User: The target is a VOC family protein from Flavobacteriia: MAHLPAWIEIPVTDLDRAENFYSSIMGIEFRRINLGNGLILSLFPTKPNEVGGALACLPSHYHPGETGPLVYLNTESVEACINLVEDAGGVVIVPLTQISEERGYMAVFRDSEGNRVGIMGSM
The starting binder is a nanobody: QVQLVESGGGLVRPGGSLRLSCAASGSGIRVLAMGWYRQAPGKQRELVARIIEFGSTDYADSVKGRFTISRDNAKNAVYLQMNSLKPEDTAVYYCNAVIIRRRLYEYWGQGTQVTVSS

A model of the two together, with the target as the first chain:
Amino acid sequence: MAHLPAWIEIPVTDLDRAENFYSSIMGIEFRRINLGNGLILSLFPTKPNEVGGALACLPSHYHPGETGPLVYLNTESVEACINLVEDAGGVVIVPLTQISEERGYMAVFRDSEGNRVGIMGSM
Amino acid sequence: QVQLVESGGGLVRPGGSLRLSCAASGSGIRVLAMGWYRQAPGKQRELVARIIEFGSTDYADSVKGRFTISRDNAKNAVYLQMNSLKPEDTAVYYCNAVIIRRRLYEYWGQGTQVTVSS
């Protein structure tokens, strides 16, 4: 089944800081692809049928910011994730919020780079 | 499925020119980077030239000033203009592409022989 989003990029200025932030709160590991001329992507781990994405670093073209589209990332536990955000160097914007019994939970944070990012999951 | 279609190799005398072409086939693709690597007999494969989506280019020191990479976004194609060819440019040239089609993939062409000889 095709998903409406095809690919997601989160702009970053410091890949090490950003990888550490997302690894700390979500328990994930990144794979880097260096494309030359300063363009480096850190790929989110995804299963073959999931929408892919990356932390994207190229200072001339990727600019972190708190405005624009809001992307929600899947996580097994929103509560576990959001409780780690501030220790990892982010800011909680919308705390743990139940959407419904069927849809689960959401939260929103500002990441280490200054982006506004959401998380969503059953717990 | 994405396929890379390469052309343009051959035999040329020192000081001559060749133009390599490579096109990425397939619908719904976004090309992050395309370029050329080469492998001479007894040597490791090395980057020759690469162009990224935003237009910046990267060249091996040994080809700077002699080779020019360019692209045609409408065709998802890149071209390598090789001028002032030297015997040490003799190698198999491989097209390479880094592509997003819901996930990130890297593709290689089958290679085209370039021979620079008297």
Where do they meet?

Model: The target offers strands bearing Glu9, Ile33, Leu35, Leu39, Leu41 and Leu43, and loops that include Trp7, Asn37, Thr46 to Gly52, Leu58, His61 and Tyr62. All three binder CDRs reach this site. Numbering is sequential along each chain and follows no antibody scheme. Every structure and binding change here is computed, not measured in a lab.

User: What's the effect of I52F on binding? Binder Ile52, in CDR2, rests against target Leu35 and Leu39.

Model: Negative, with a large predicted loss. Phe52 has no reliably modelled placement, so its contacts can't be read. The ring may be too bulky for the space beside those leucines.

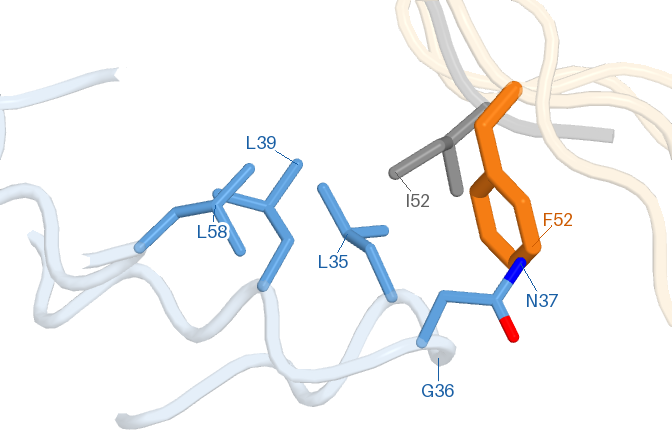
I52F near target Leu35, Asn37 and Leu39, with the old side chain gray, the new one orange and target residues blue. Throughout, dashed lines are the polar contacts of just the one model drawn; only those that persist from model to model count as bonds in the text.

User: Does I100S make a better or a worse binder? Ile100, in CDR3, lies against target Trp7.

Model: A far worse binder, by prediction. Where Ser100 sits is uncertain, but a small polar side chain is probably a poor substitute for hydrophobic cover on the indole ring.

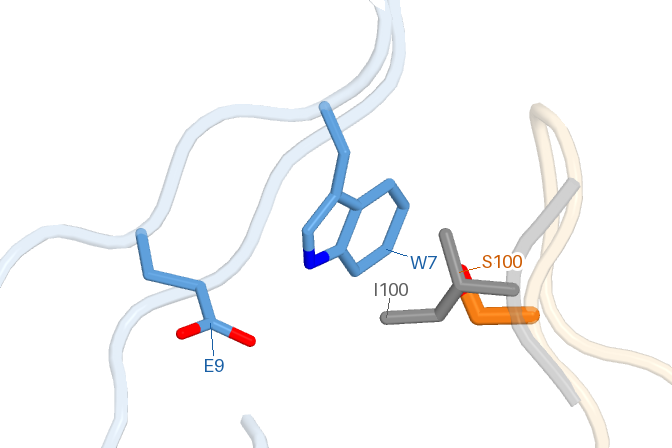
I100S beside target Trp7 and Glu9.

User: What verdict would you give S56N? Ser56, in CDR2, touches target Asn37.

Model: Neutral; predicted binding is about flat, so the starting design remains the parent sequence, the best so far. Asn56 also touches target Asn37, and its amide appears to add nothing useful.

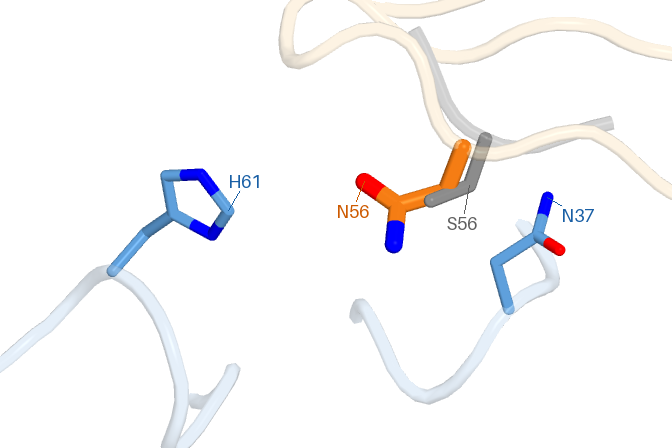
S56N beside target Asn37 and His61.

User: What's the effect of F54V? Phe54, in CDR2, sits against target Leu58, His61 and Tyr62.

Model: Negative, in the prediction. Val54 keeps target Leu58 and His61 but loses Tyr62, which suggests that this partly aromatic patch needs more reach than valine has.

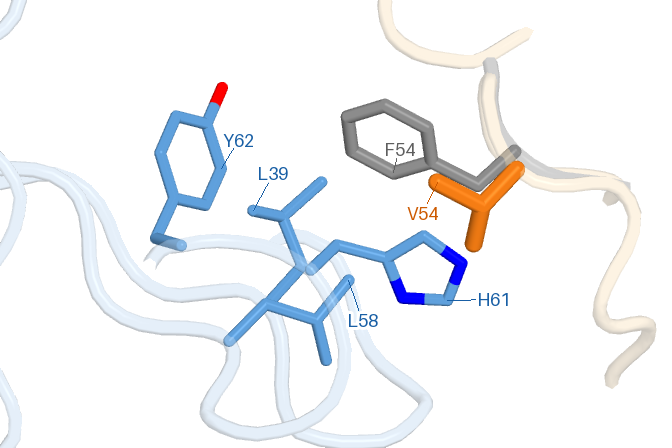
F54V among target Leu39, Leu58, His61 and Tyr62.

User: Is the binder better or worse with S56G, which removes the serine side chain next to target Asn37?

Model: Better, as modelled, and this candidate becomes the parent sequence. Gly56 only grazes Asn37, but its neighbours gain contacts: binder Ile52 with target Asn37, Phe54 with target Leu39, and Asp58 with target Gly36. Glycine's small size and backbone freedom may let CDR2 settle more closely.

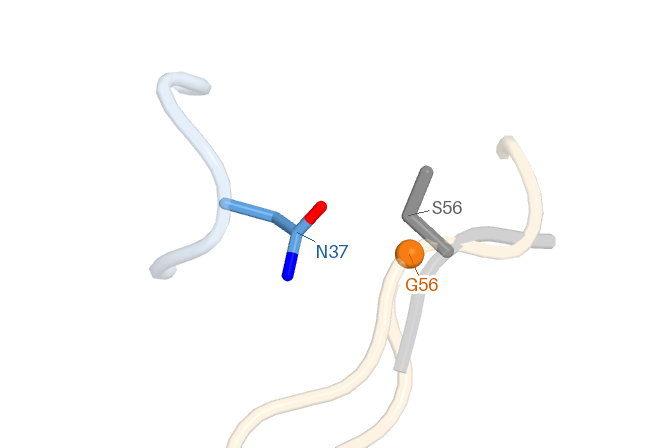
S56G beside target Asn37.

User: What's your verdict on D58E? Binder Asp58, in CDR2, touches target Gly36 and hydrogen-bonds to the backbone of target Asn37.

Model: Neutral; expected binding hardly moves, and Asp58 stays. Glu58 merely brushes target Leu35, Gly36 and Asn37. The contacts don't explain why losing the hydrogen bond costs so little.

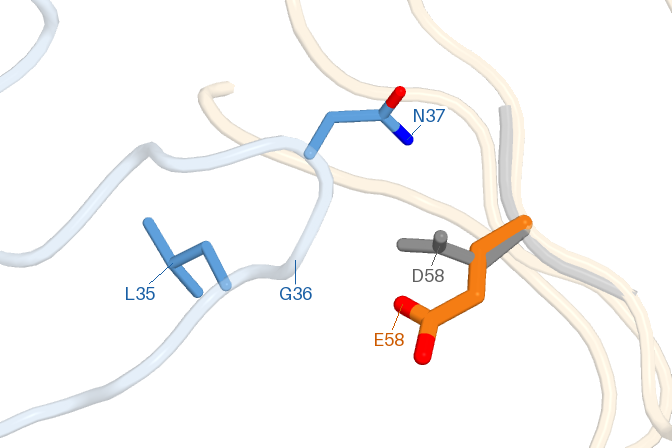
D58E beside target Leu35, Gly36 and Asn37.

User: What's the effect of D58E+V98L+L104V? Besides that same Asp58 mutation, it changes two CDR3 residues: Val98, which meets target Leu35, and Leu104, which meets target Ile33 and Leu43.

Model: Strongly negative, by prediction. Glu58 again makes only glancing contact, Leu98 keeps target Leu35, Val104 adds target Trp7, and binder Leu32 gains target Leu41. However, binder Ile52 loses target Asn37, and binder Arg103 loses its packing and hydrogen bond with target Thr46. The loops may be shifting unfavourably, though no single mutation can be blamed.

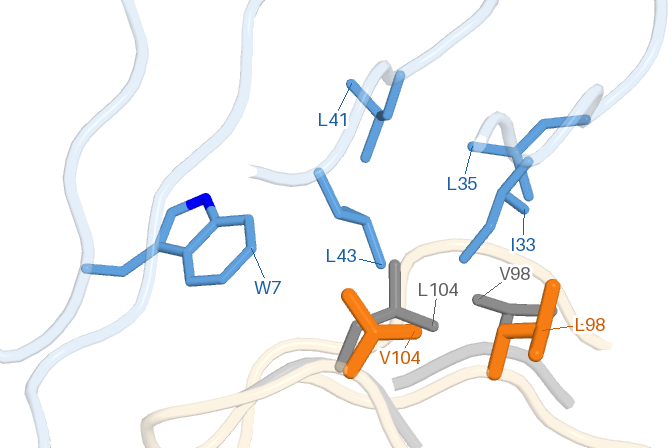
L104V and V98L among target Trp7, Ile33, Leu35 and Leu43.

User: Does R50N give a better or a worse binder? Arg50, in CDR2, lies along target Leu35 and hydrogen-bonds to its backbone.

Model: A better one, the prediction says, so R50N joins S56G in the parent sequence. Asn50 keeps the hydrogen bond without the packing. Elsewhere, binder Arg103 loses packing with target Thr46 and a bond to the backbone of target Glu50. A short neutral amide may satisfy the Leu35 backbone without the cost of holding a long charged chain by a hydrophobic surface.

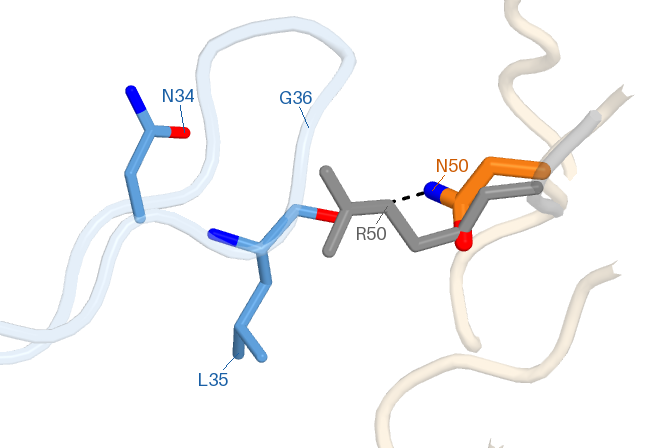
R50N beside target Asn34, Leu35 and Gly36.

User: What verdict does I52T get? Binder Ile52 now contacts target Asn37 and Leu39.

Model: Neutral; computed binding is level, and Ile52 stays. Thr52 keeps only target Leu39, and the backbone hydrogen bond between binder Arg102 and target Gly52 drops out. Threonine is compact and beta-branched like isoleucine, perhaps why it is tolerated where phenylalanine is not.

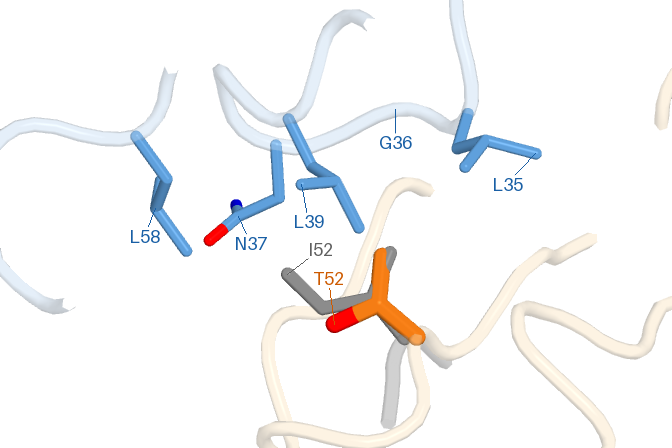
I52T near target Leu35, Asn37 and Leu39.

User: What does G56S do? It restores serine where binder Gly56 skims target Asn37.

Model: Negative, as predicted. Ser56 packs against Asn37 and makes a backbone hydrogen bond to it, but binder Thr57 and Asp58 lose their hydrogen bonds to that residue, and Asp58 its packing there too. Serine seems to gain its contact at its neighbours' expense.

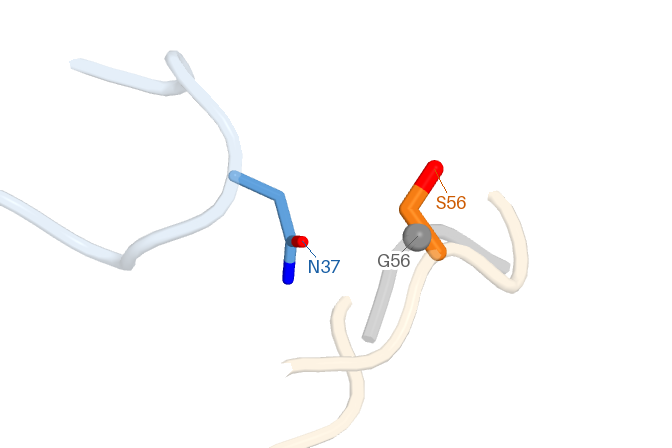
G56S beside target Asn37.

User: Is this parent sequence better or worse with F54V? Binder Phe54 now touches target Leu39, Leu58, His61 and Tyr62.

Model: Worse again, in the prediction. Val54 reaches only target His61. A loss in both backgrounds supports the idea that the ring is needed to span this patch.

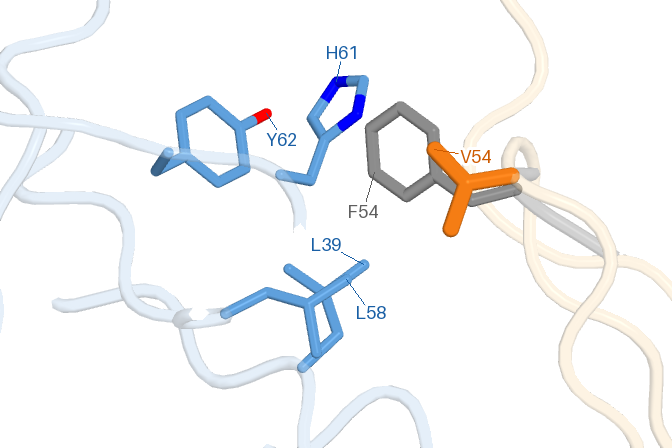
F54V among target Leu39, Leu58, His61 and Tyr62.

User: How would you judge L32F? Leu32, in CDR1, leans on target Leu35.

Model: Unfavourable; predicted binding falls steeply. Phe32 touches target Leu35, Leu39 and Leu41, and binder Leu104 picks up target Trp7, so the contacts don't account for the loss. The ring might crowd the interface: touching more residues need not mean fitting better.

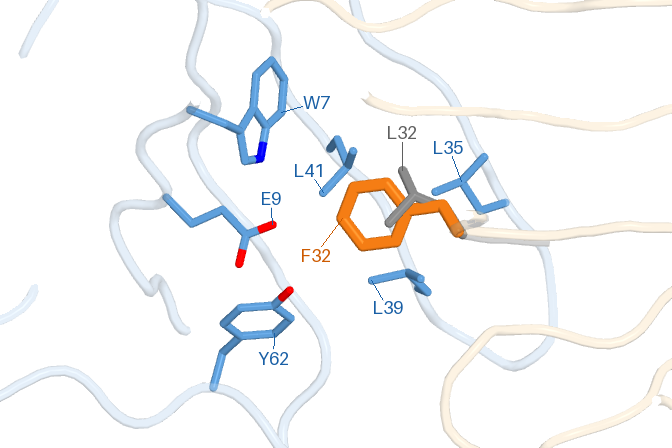
L32F among target Trp7, Leu35, Leu39 and Leu41.

User: What's the effect of R30N? Arg30, in CDR1, forms a salt bridge with target Glu9.

Model: Negative, and the computed drop is large. Asn30 has no consistent contact with the target. It probably lacks both the length and the positive charge to pair with the carboxylate.

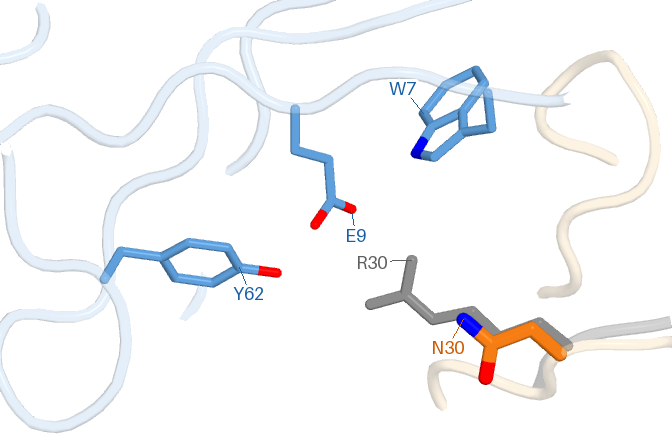
R30N near target Trp7, Glu9 and Tyr62.

User: Does L104I make the binder better or worse? In this parent sequence, binder Leu104 rests on target Leu43.

Model: Neither; it is predicted to stay comparable, and Leu104 is retained. Ile104 touches target Trp7 and Ile33 as well as Leu43. This surface appears to accept either shape of an equally large hydrophobic side chain.

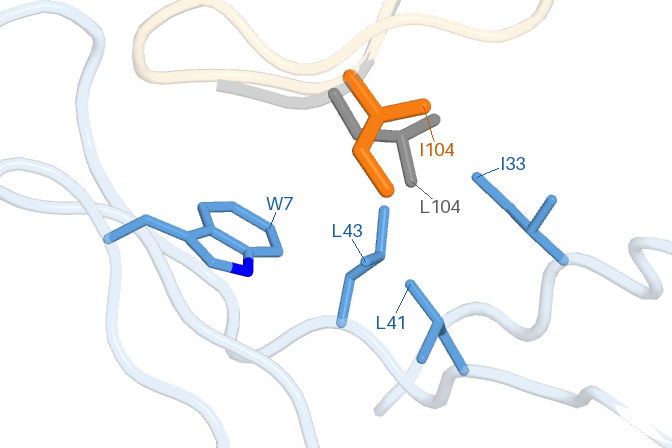
L104I among target Trp7, Ile33, Leu41 and Leu43.

User: What verdict would you give G56Y? Binder Gly56 has just its light contact with target Asn37.

Model: Unfavourable; modelled binding goes down. Tyr56 lies against target Asn37 and His61, with a backbone hydrogen bond to Asn37 and a hydrogen bond to target Ser60. Yet binder Thr57 and Asp58 lose their bonds to Asn37, and binder Ala33 leaves target Leu35. As with serine, a side chain here seems to disturb the surrounding loop.

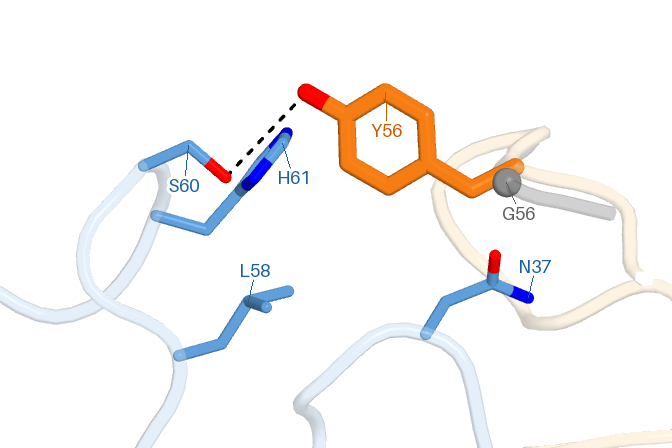
G56Y near target Asn37, Ser60 and His61.

User: What's the effect of V98Y+R103Q+Y105Q, all in CDR3? Val98 touches target Leu35, Arg103 touches target Pro48, and Tyr105 has no regular target partner.

Model: Positive, by prediction, and all three pass into the parent sequence. Tyr98 covers target Ile33 and Leu35. Gln103 keeps target Pro48 and hydrogen-bonds to target Thr46 and the backbones of Lys47 and Glu50. Gln105 finds no lasting partner, while binder Leu104 gains target Trp7. Broader packing and the new hydrogen bonds may both help, but their shares can't be separated.

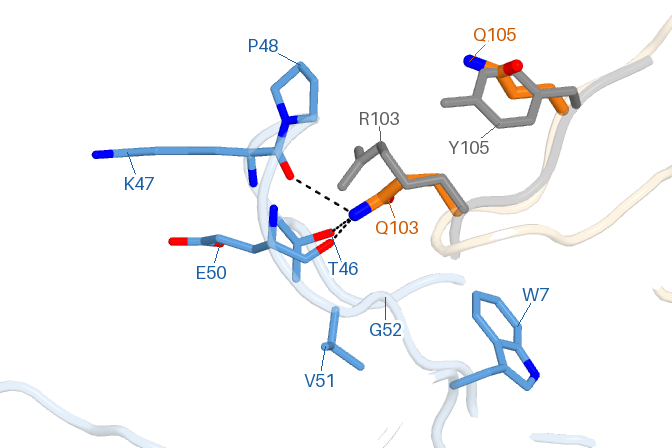
R103Q and Y105Q with target Thr46, Lys47, Pro48 and Glu50.

User: Is G56L+Y98R+I100T a better or a worse binder? Binder Gly56 grazes target Asn37, Tyr98 covers target Ile33 and Leu35, and Ile100 meets target Trp7.

Model: A much worse one, as computed. Leu56 contacts target Asn37, and Thr100 still meets Trp7. Arg98 keeps target Leu35 and bonds to the backbone of target Asn34, but gives up Ile33. Binder Ile52 trades target Asn37 for Leu35, and binder Phe54 loses target Leu39. A disturbed CDR2 and more polar side chains on hydrophobic surfaces are plausible causes, though this candidate isolates neither.

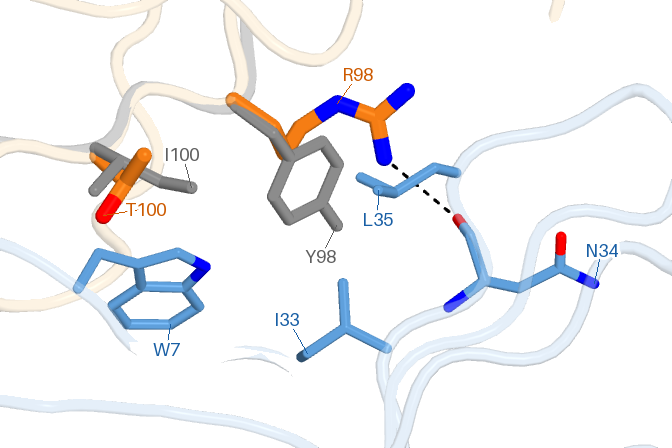
Y98R and I100T near target Trp7, Ile33, Asn34 and Leu35.

User: What's the verdict on I52T in the current parent sequence, where binder Ile52 touches target Gly36, Asn37 and Leu39?

Model: Neutral; predicted binding is essentially unchanged, and Ile52 stays. Thr52 again holds only target Leu39, suggesting that the other contacts at this position contribute little.

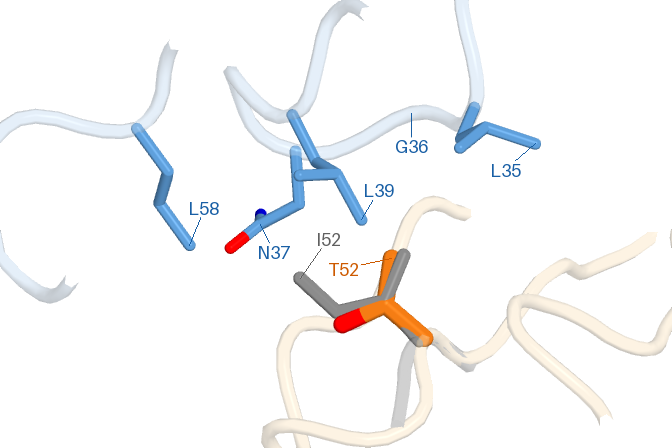
I52T near target Gly36, Asn37 and Leu39.

User: Which design is best overall?

Model: The one carrying R50N+S56G+V98Y+R103Q+Y105Q. It is predicted to bind far better than the start, and its interface is modelled with confidence.
Its sequence is: QVQLVESGGGLVRPGGSLRLSCAASGSGIRVLAMGWYRQAPGKQRELVANIIEFGGTDYADSVKGRFTISRDNAKNAVYLQMNSLKPEDTAVYYCNAYIIRRQLQEYWGQGTQVTVSS

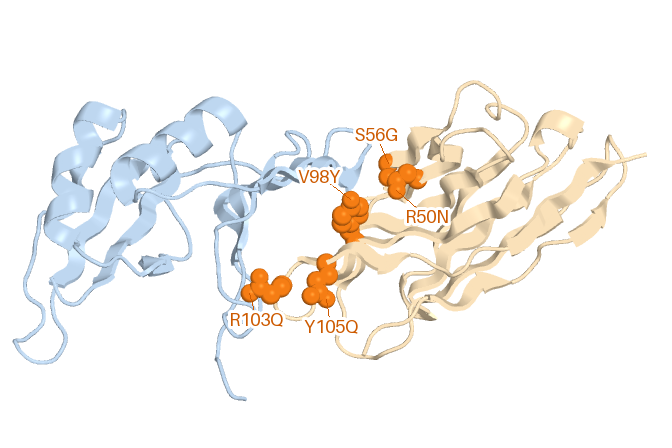
The whole final complex, with the target pale blue, the binder pale orange and side chains that differ from the start as orange spheres.

User: What does this target want from a binder?

Model: The predictions favour well-fitted hydrophobic contacts supported by specific polar ones. On the binder, that means a long positive side chain at 30 for target Glu9, an aromatic ring at 54 for target Leu39, Leu58, His61 and Tyr62, and a hydrophobic residue such as isoleucine at 100 for target Trp7. Moderate size suits the positions facing the target's leucines: leucine at 32, isoleucine or threonine at 52, and leucine or isoleucine at 104.

In CDR2, they favour asparagine at 50 for the backbone of target Leu35, and glycine at 56, which appears to let binder Thr57 and Asp58 engage target Asn37. In CDR3, Tyr98 over target Ile33 and Leu35 and Gln103 against the target's Thr46 loop are supported only as a set with Gln105.

They argue against phenylalanine at 32 or 52, shrinking Phe54 to valine, serine at 100, giving up the Arg30 salt bridge, and adding a side chain at 56. Extra contacts alone are a poor guide, so check what a mutation does to its neighbours.